Scientist: The target is dUTP diphosphatase from Bacillota, possibly one domain of it: MKQIKIKYFTDKIEKLTYIDGKSDWIDLRAAESVDMKAGEFRLIPLGVAMELPAGHEAHIVPRSSTFKNFGIIQTNHQGVIDCSYCGDNDQWFMPAYALRDTHIEINDRICQFRIMENQPALVFDEVDSLSGQDRGGFGSTGVQ

The starting minibinder has 64 residues: GRELARRHYEVMEANNYSREDAAEVYEALLERAEIEGSVERVFERHIKTMKEAGELMRRMGQNR

What does the site look like?

Colleague: It is mostly strands and loops, with hydrophobic target residues such as F41, L43, I73, P95 and Y97 beside polar T75 and H77. The binder lays helix 3 across them, helped by helix 2, the loop at position 17 and its tail. All structures and binding effects here are computed rather than measured.

Scientist: With the starting design as the reference, should M50L with R64Y be avoided?

Colleague: Not necessarily; predicted binding is about the same, so the reference stays. In helix 3, L50 keeps methionine's contact with target T75 and adds Y97. In the tail, Y64 trades a salt bridge to target D82 for packing against I81, F93 and P95, while binder Q62 loses its hold on I81 and F93. Gains and losses may cancel.

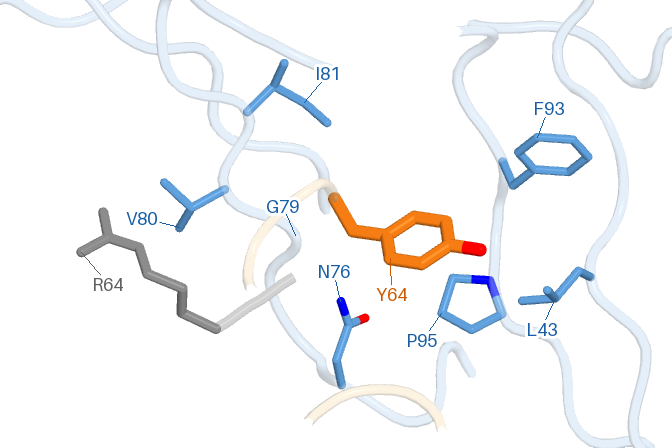
R64Y near target I81, F93 and P95, the old binder laid onto the new pose, with the old side chain gray, the new orange and the target blue. These views use one predicted model apiece and draw its polar contacts as dashes; some don't hold up in repeat predictions, and the text doesn't count them.

Scientist: Would L29Y hurt the binder's grip?

Colleague: Yes, it is predicted to weaken binding. Binder L29, in helix 2, only grazes target L99. A bulky tyrosine may fit poorly there, but the variant has no reliable pose to show why.

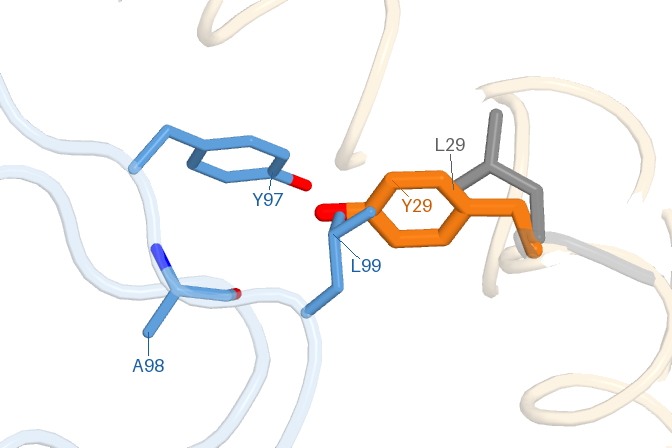
L29Y laid onto the earlier pose, near target Y97, A98 and L99.

Scientist: Is binding preserved, improved or reduced following R45A, M57S and N63D?

Colleague: Reduced, in the prediction. On helix 3, R45 rests against target G39 and M57 against P95, while the tail's N63 hydrogen-bonds to the backbone of target V80. Shorter side chains could give up that packing, though the variant's placement is uncertain and no single replacement can be blamed.

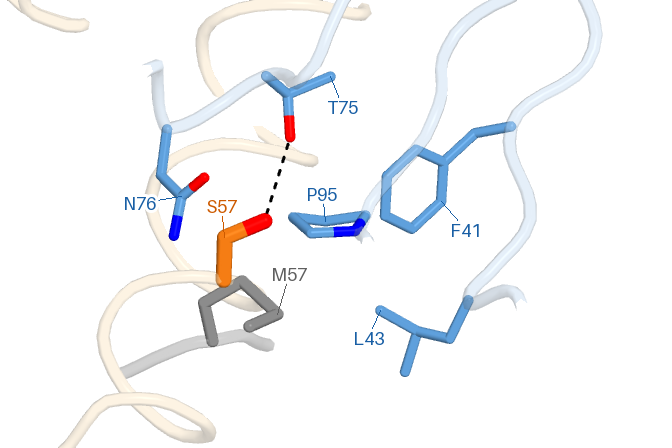
M57S near target F41, N76 and P95.

Scientist: Should A28L be avoided?

Colleague: Yes, modelled binding drops. A28 in helix 2 sits against target F67. Leucine may be too large where a methyl group fits, but without a dependable pose that is an inference.

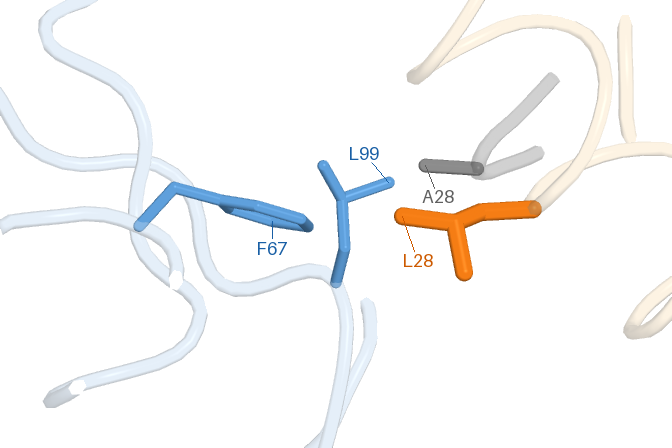
A28L near target F67 and L99.

Scientist: Would M57F, M60L and N63L together hurt the grip?

Colleague: Yes, weaker binding is expected. Binder M57 and M60 lie against target P95 and L43. Their replacements stay hydrophobic but are less pliable, and leucine at 63 lacks asparagine's polar amide. Any of these could matter; the new contacts are unresolved.

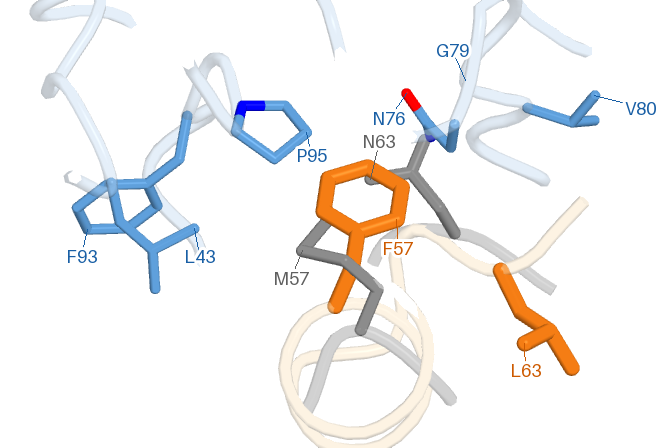
N63L and M57F near target G79, V80, F93 and P95.

Scientist: How does binding fare following E13A and Y17F?

Colleague: It improves in the prediction, and this becomes the reference. Position 13, in helix 1, has no steady target contact either way. Binder Y17 hydrogen-bonds to the backbone of target Q74 and touches H77; F17 loses that bond but packs against I73, T75 and H77. Elsewhere, binder V25 reaches target L99, binder H46 gains a hydrogen bond to target Y97, and binder M50 meets that same ring. Broader packing plausibly outweighs the lost bond, though neither replacement is tested alone.

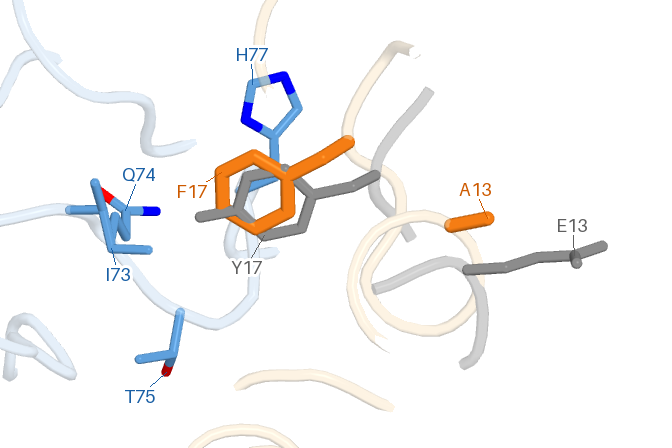
Y17F and E13A, with target I73, Q74, T75 and H77.

Scientist: Should M50T with N63I be avoided?

Colleague: Yes, predicted binding falls sharply. In the reference, binder M50 spans target T75 and Y97, and binder N63 touches target N76. Threonine may be too short, and its branching suits a helix poorly, while isoleucine removes a polar group from the tail. No trustworthy pose emerges to check either idea.

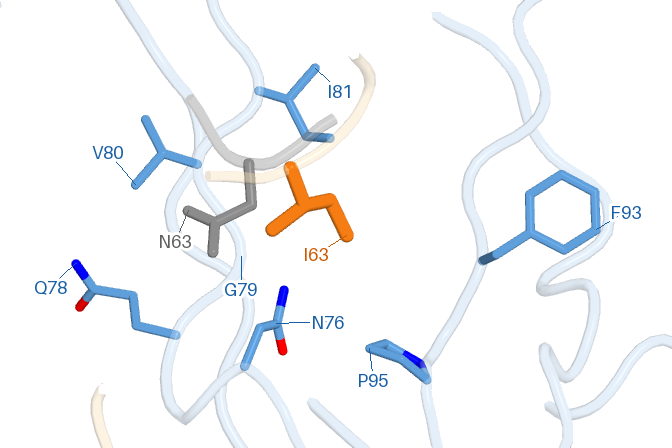
N63I near target N76, G79 and V80.

Scientist: Would F17L hurt the grip?

Colleague: No, it is predicted to improve it greatly, making this the reference. L17 keeps only target H77 among the ring's partners, but binder N16 now packs against H77 and forms a backbone hydrogen bond to it. Binder M57 gains target N76, while binder Q62 loses its packing with F93. The smaller side chain may let the loop settle closer to H77.

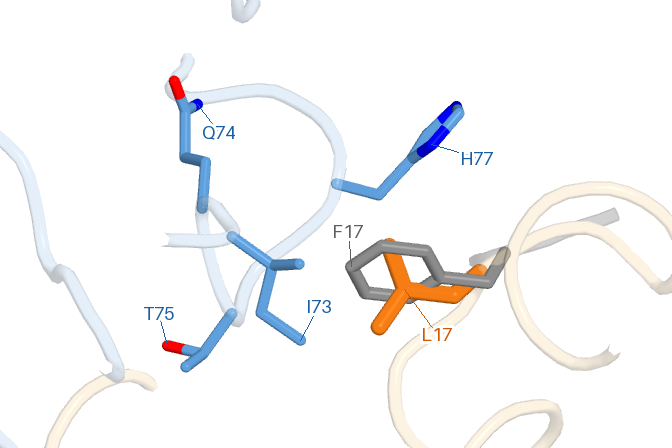
F17L near target I73, T75 and H77.

Scientist: Is binding preserved following N15S, H46Q and Q62V?

Colleague: It is greatly reduced in the prediction, with no clear pose. Binder N15, in helix 1, and Q62 only brush the target, whereas H46 in helix 3 both packs against and hydrogen-bonds to target Y97. Losing that ring is a plausible cause, but this step doesn't isolate it.

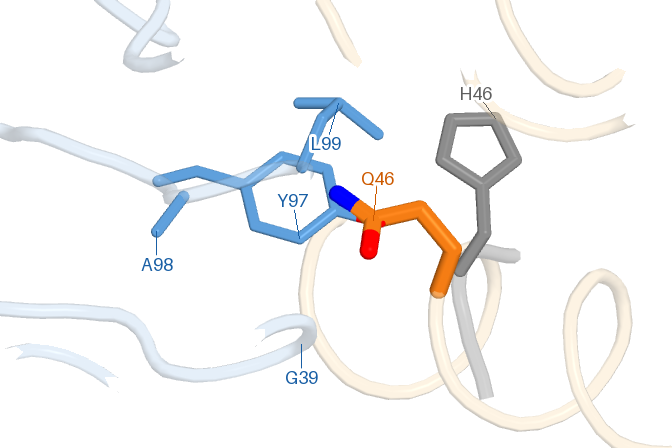
H46Q laid onto the earlier pose, near target G39, Y97 and L99.

Scientist: Should H46Y be avoided?

Colleague: Yes, computed binding drops steeply. Tyrosine keeps a ring but is longer than histidine, and its hydroxyl may be hard to accommodate beside target Y97. The variant can't be placed reliably enough to confirm that.

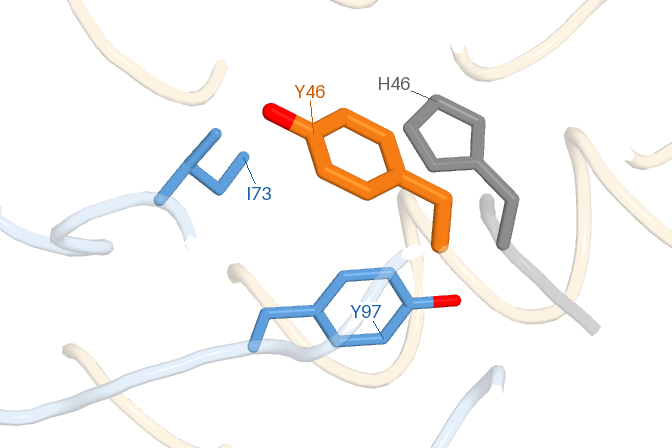
H46Y near target I73 and Y97.

Scientist: Would L4I loosen the binder's hold?

Colleague: Yes, predicted binding is weaker. Neither side chain at this helix 1 position steadily touches the target, so the contacts don't explain it.

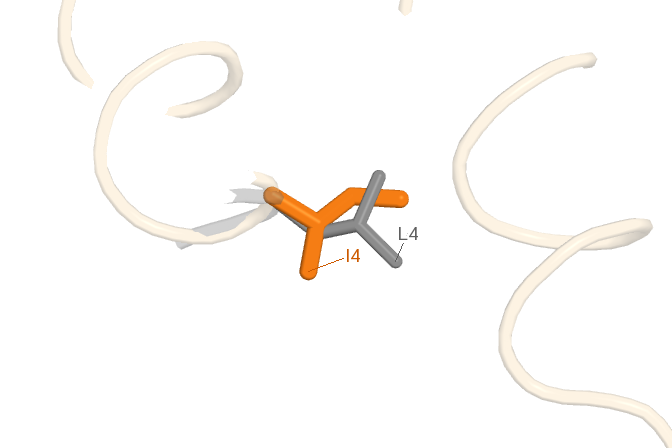
L4I, with no target residue close enough to be drawn.

Scientist: Is binding preserved, improved or reduced following M12R and R32Y?

Colleague: Much reduced, as modelled. M12 in helix 1 skims target I73, and R32 in helix 2 leans on target A38. A charge near isoleucine or a rigid ring against alanine could be unfavorable, but the binding geometry is uncertain.

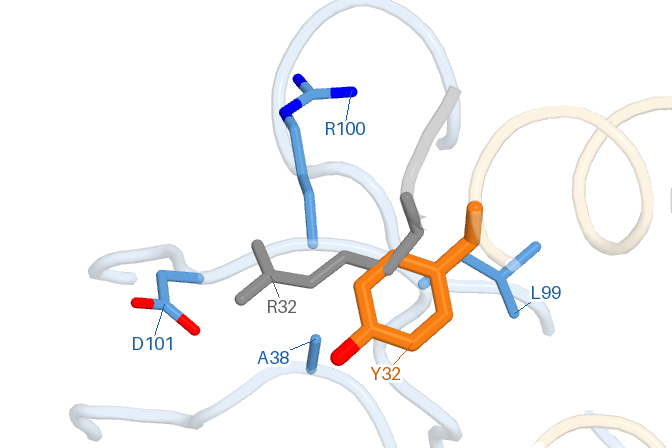
R32Y near target A38, L99, R100 and D101.

Scientist: Should H46V be avoided?

Colleague: Yes, a large loss of binding is predicted. Valine's side chain cannot make histidine's hydrogen bond to target Y97 and probably lacks the reach to compensate by packing. There is no convincing pose to inspect.

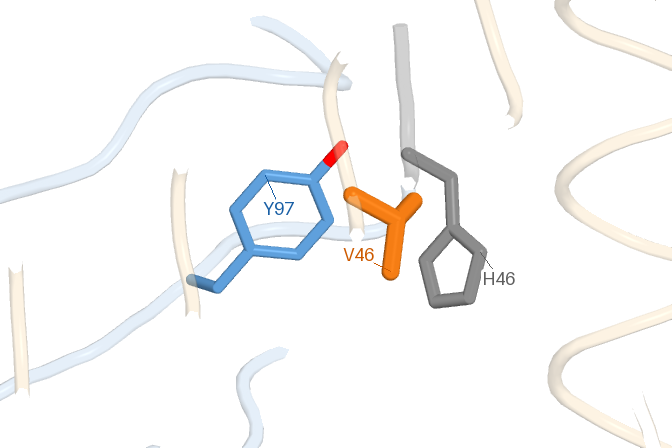
H46V near target Y97.

Scientist: Would M50V, A53M and M60W hurt the grip?

Colleague: Yes, they are expected to weaken it severely. All lie on helix 3: in the reference, M50 meets target I73 and Y97, A53 nestles against target F41 and T75, and M60 covers target L43. Shrinking one and enlarging two may spoil the matching surfaces, though the new arrangement is unknown.

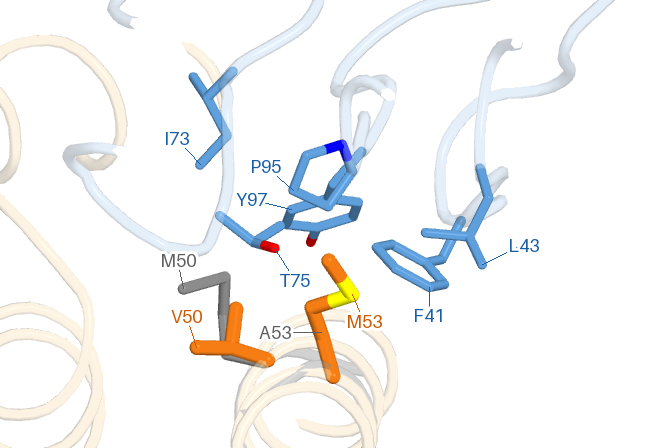
A53M and M50V laid onto the earlier pose, near target F41, I73, T75 and Y97.

Scientist: What happens to binding following A53R and R64L?

Colleague: It is predicted to be far weaker, without a settled pose. Arginine puts a long, charged side chain where alanine fits against target F41 and T75, and L64 cannot keep the salt bridge to target D82. Either could be responsible.

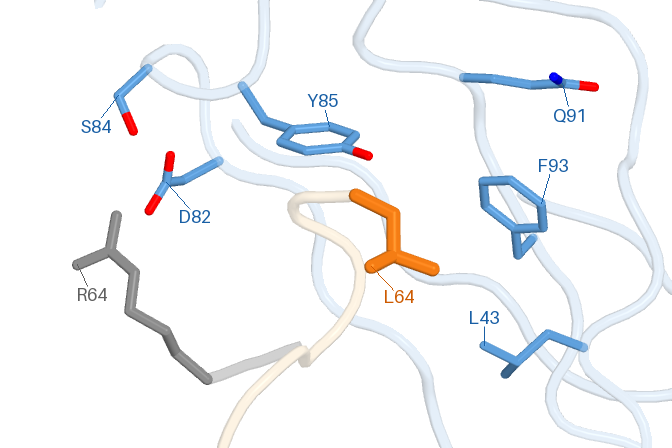
R64L laid onto the earlier pose, near target D82, Y85 and F93.

Scientist: Should L17F, R32L and H46F together be avoided?

Colleague: No, they boost predicted binding, and this becomes the reference. F17 regains target I73 and T75, L32 keeps the contact with target A38, and F46 gives up the hydrogen bond but packs against both target I73 and Y97. Binder T49 gains target F41, while binder N16 and V25 lose H77 and L99 respectively. Phenylalanine at 46 may suit this hydrophobic patch by offering a ring without tyrosine's hydroxyl. Since leucine alone does much better at 17, the other replacements may be compensating, but their shares aren't separated.

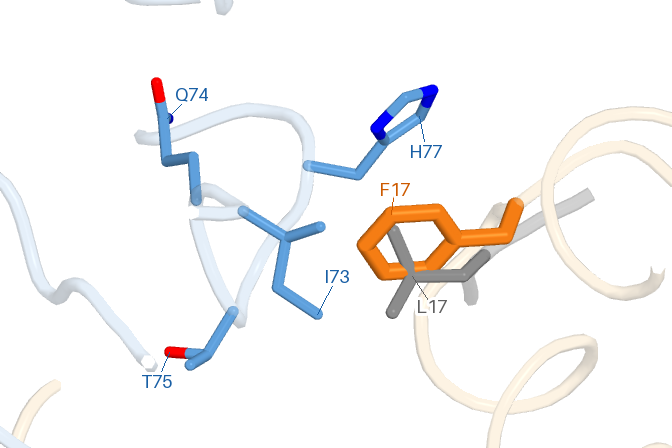
L17F near target I73, T75 and H77.

Scientist: Which design is best overall?

Colleague: That last one, predicted to bind far better than the start. It carries E13A, Y17F, R32L and H46F: GRELARRHYEVMAANNFSREDAAEVYEALLELAEIEGSVERVFERFIKTMKEAGELMRRMGQNR

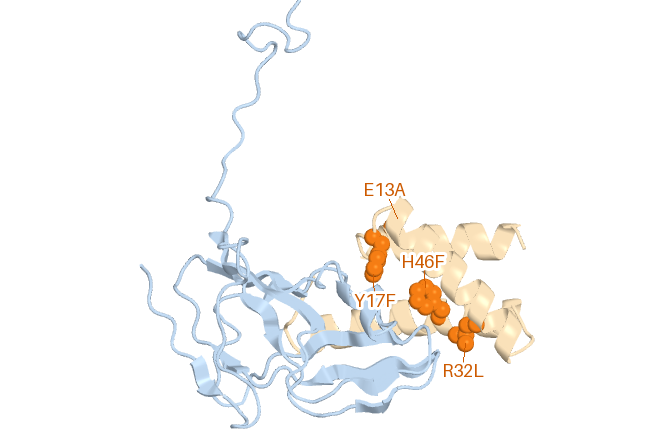
The final complex, with the target pale blue, the binder pale orange and side chains that differ from the start as orange spheres.

Scientist: So what does this target want from a binder?

Colleague: The predictions favor a closely fitted, largely hydrophobic helix 3. Binder F46, T49 and M50 cover the region around target I73 and Y97, a small A53 fits against target F41 and T75, and binder L56, M57 and M60 extend over target L43 and P95. At binder position 17, they favor leucine or phenylalanine beside target H77. Helix 2 contributes a small A28 and leucines at 29 and 32, and the polar tail offers Q62 to the backbone of target F93.

They disfavor tyrosine or valine at binder position 46, as well as A28L, L29Y and L4I. Shortening M50 to threonine or valine, enlarging A53 and replacing N63 also look risky, though that evidence comes only from combined replacements.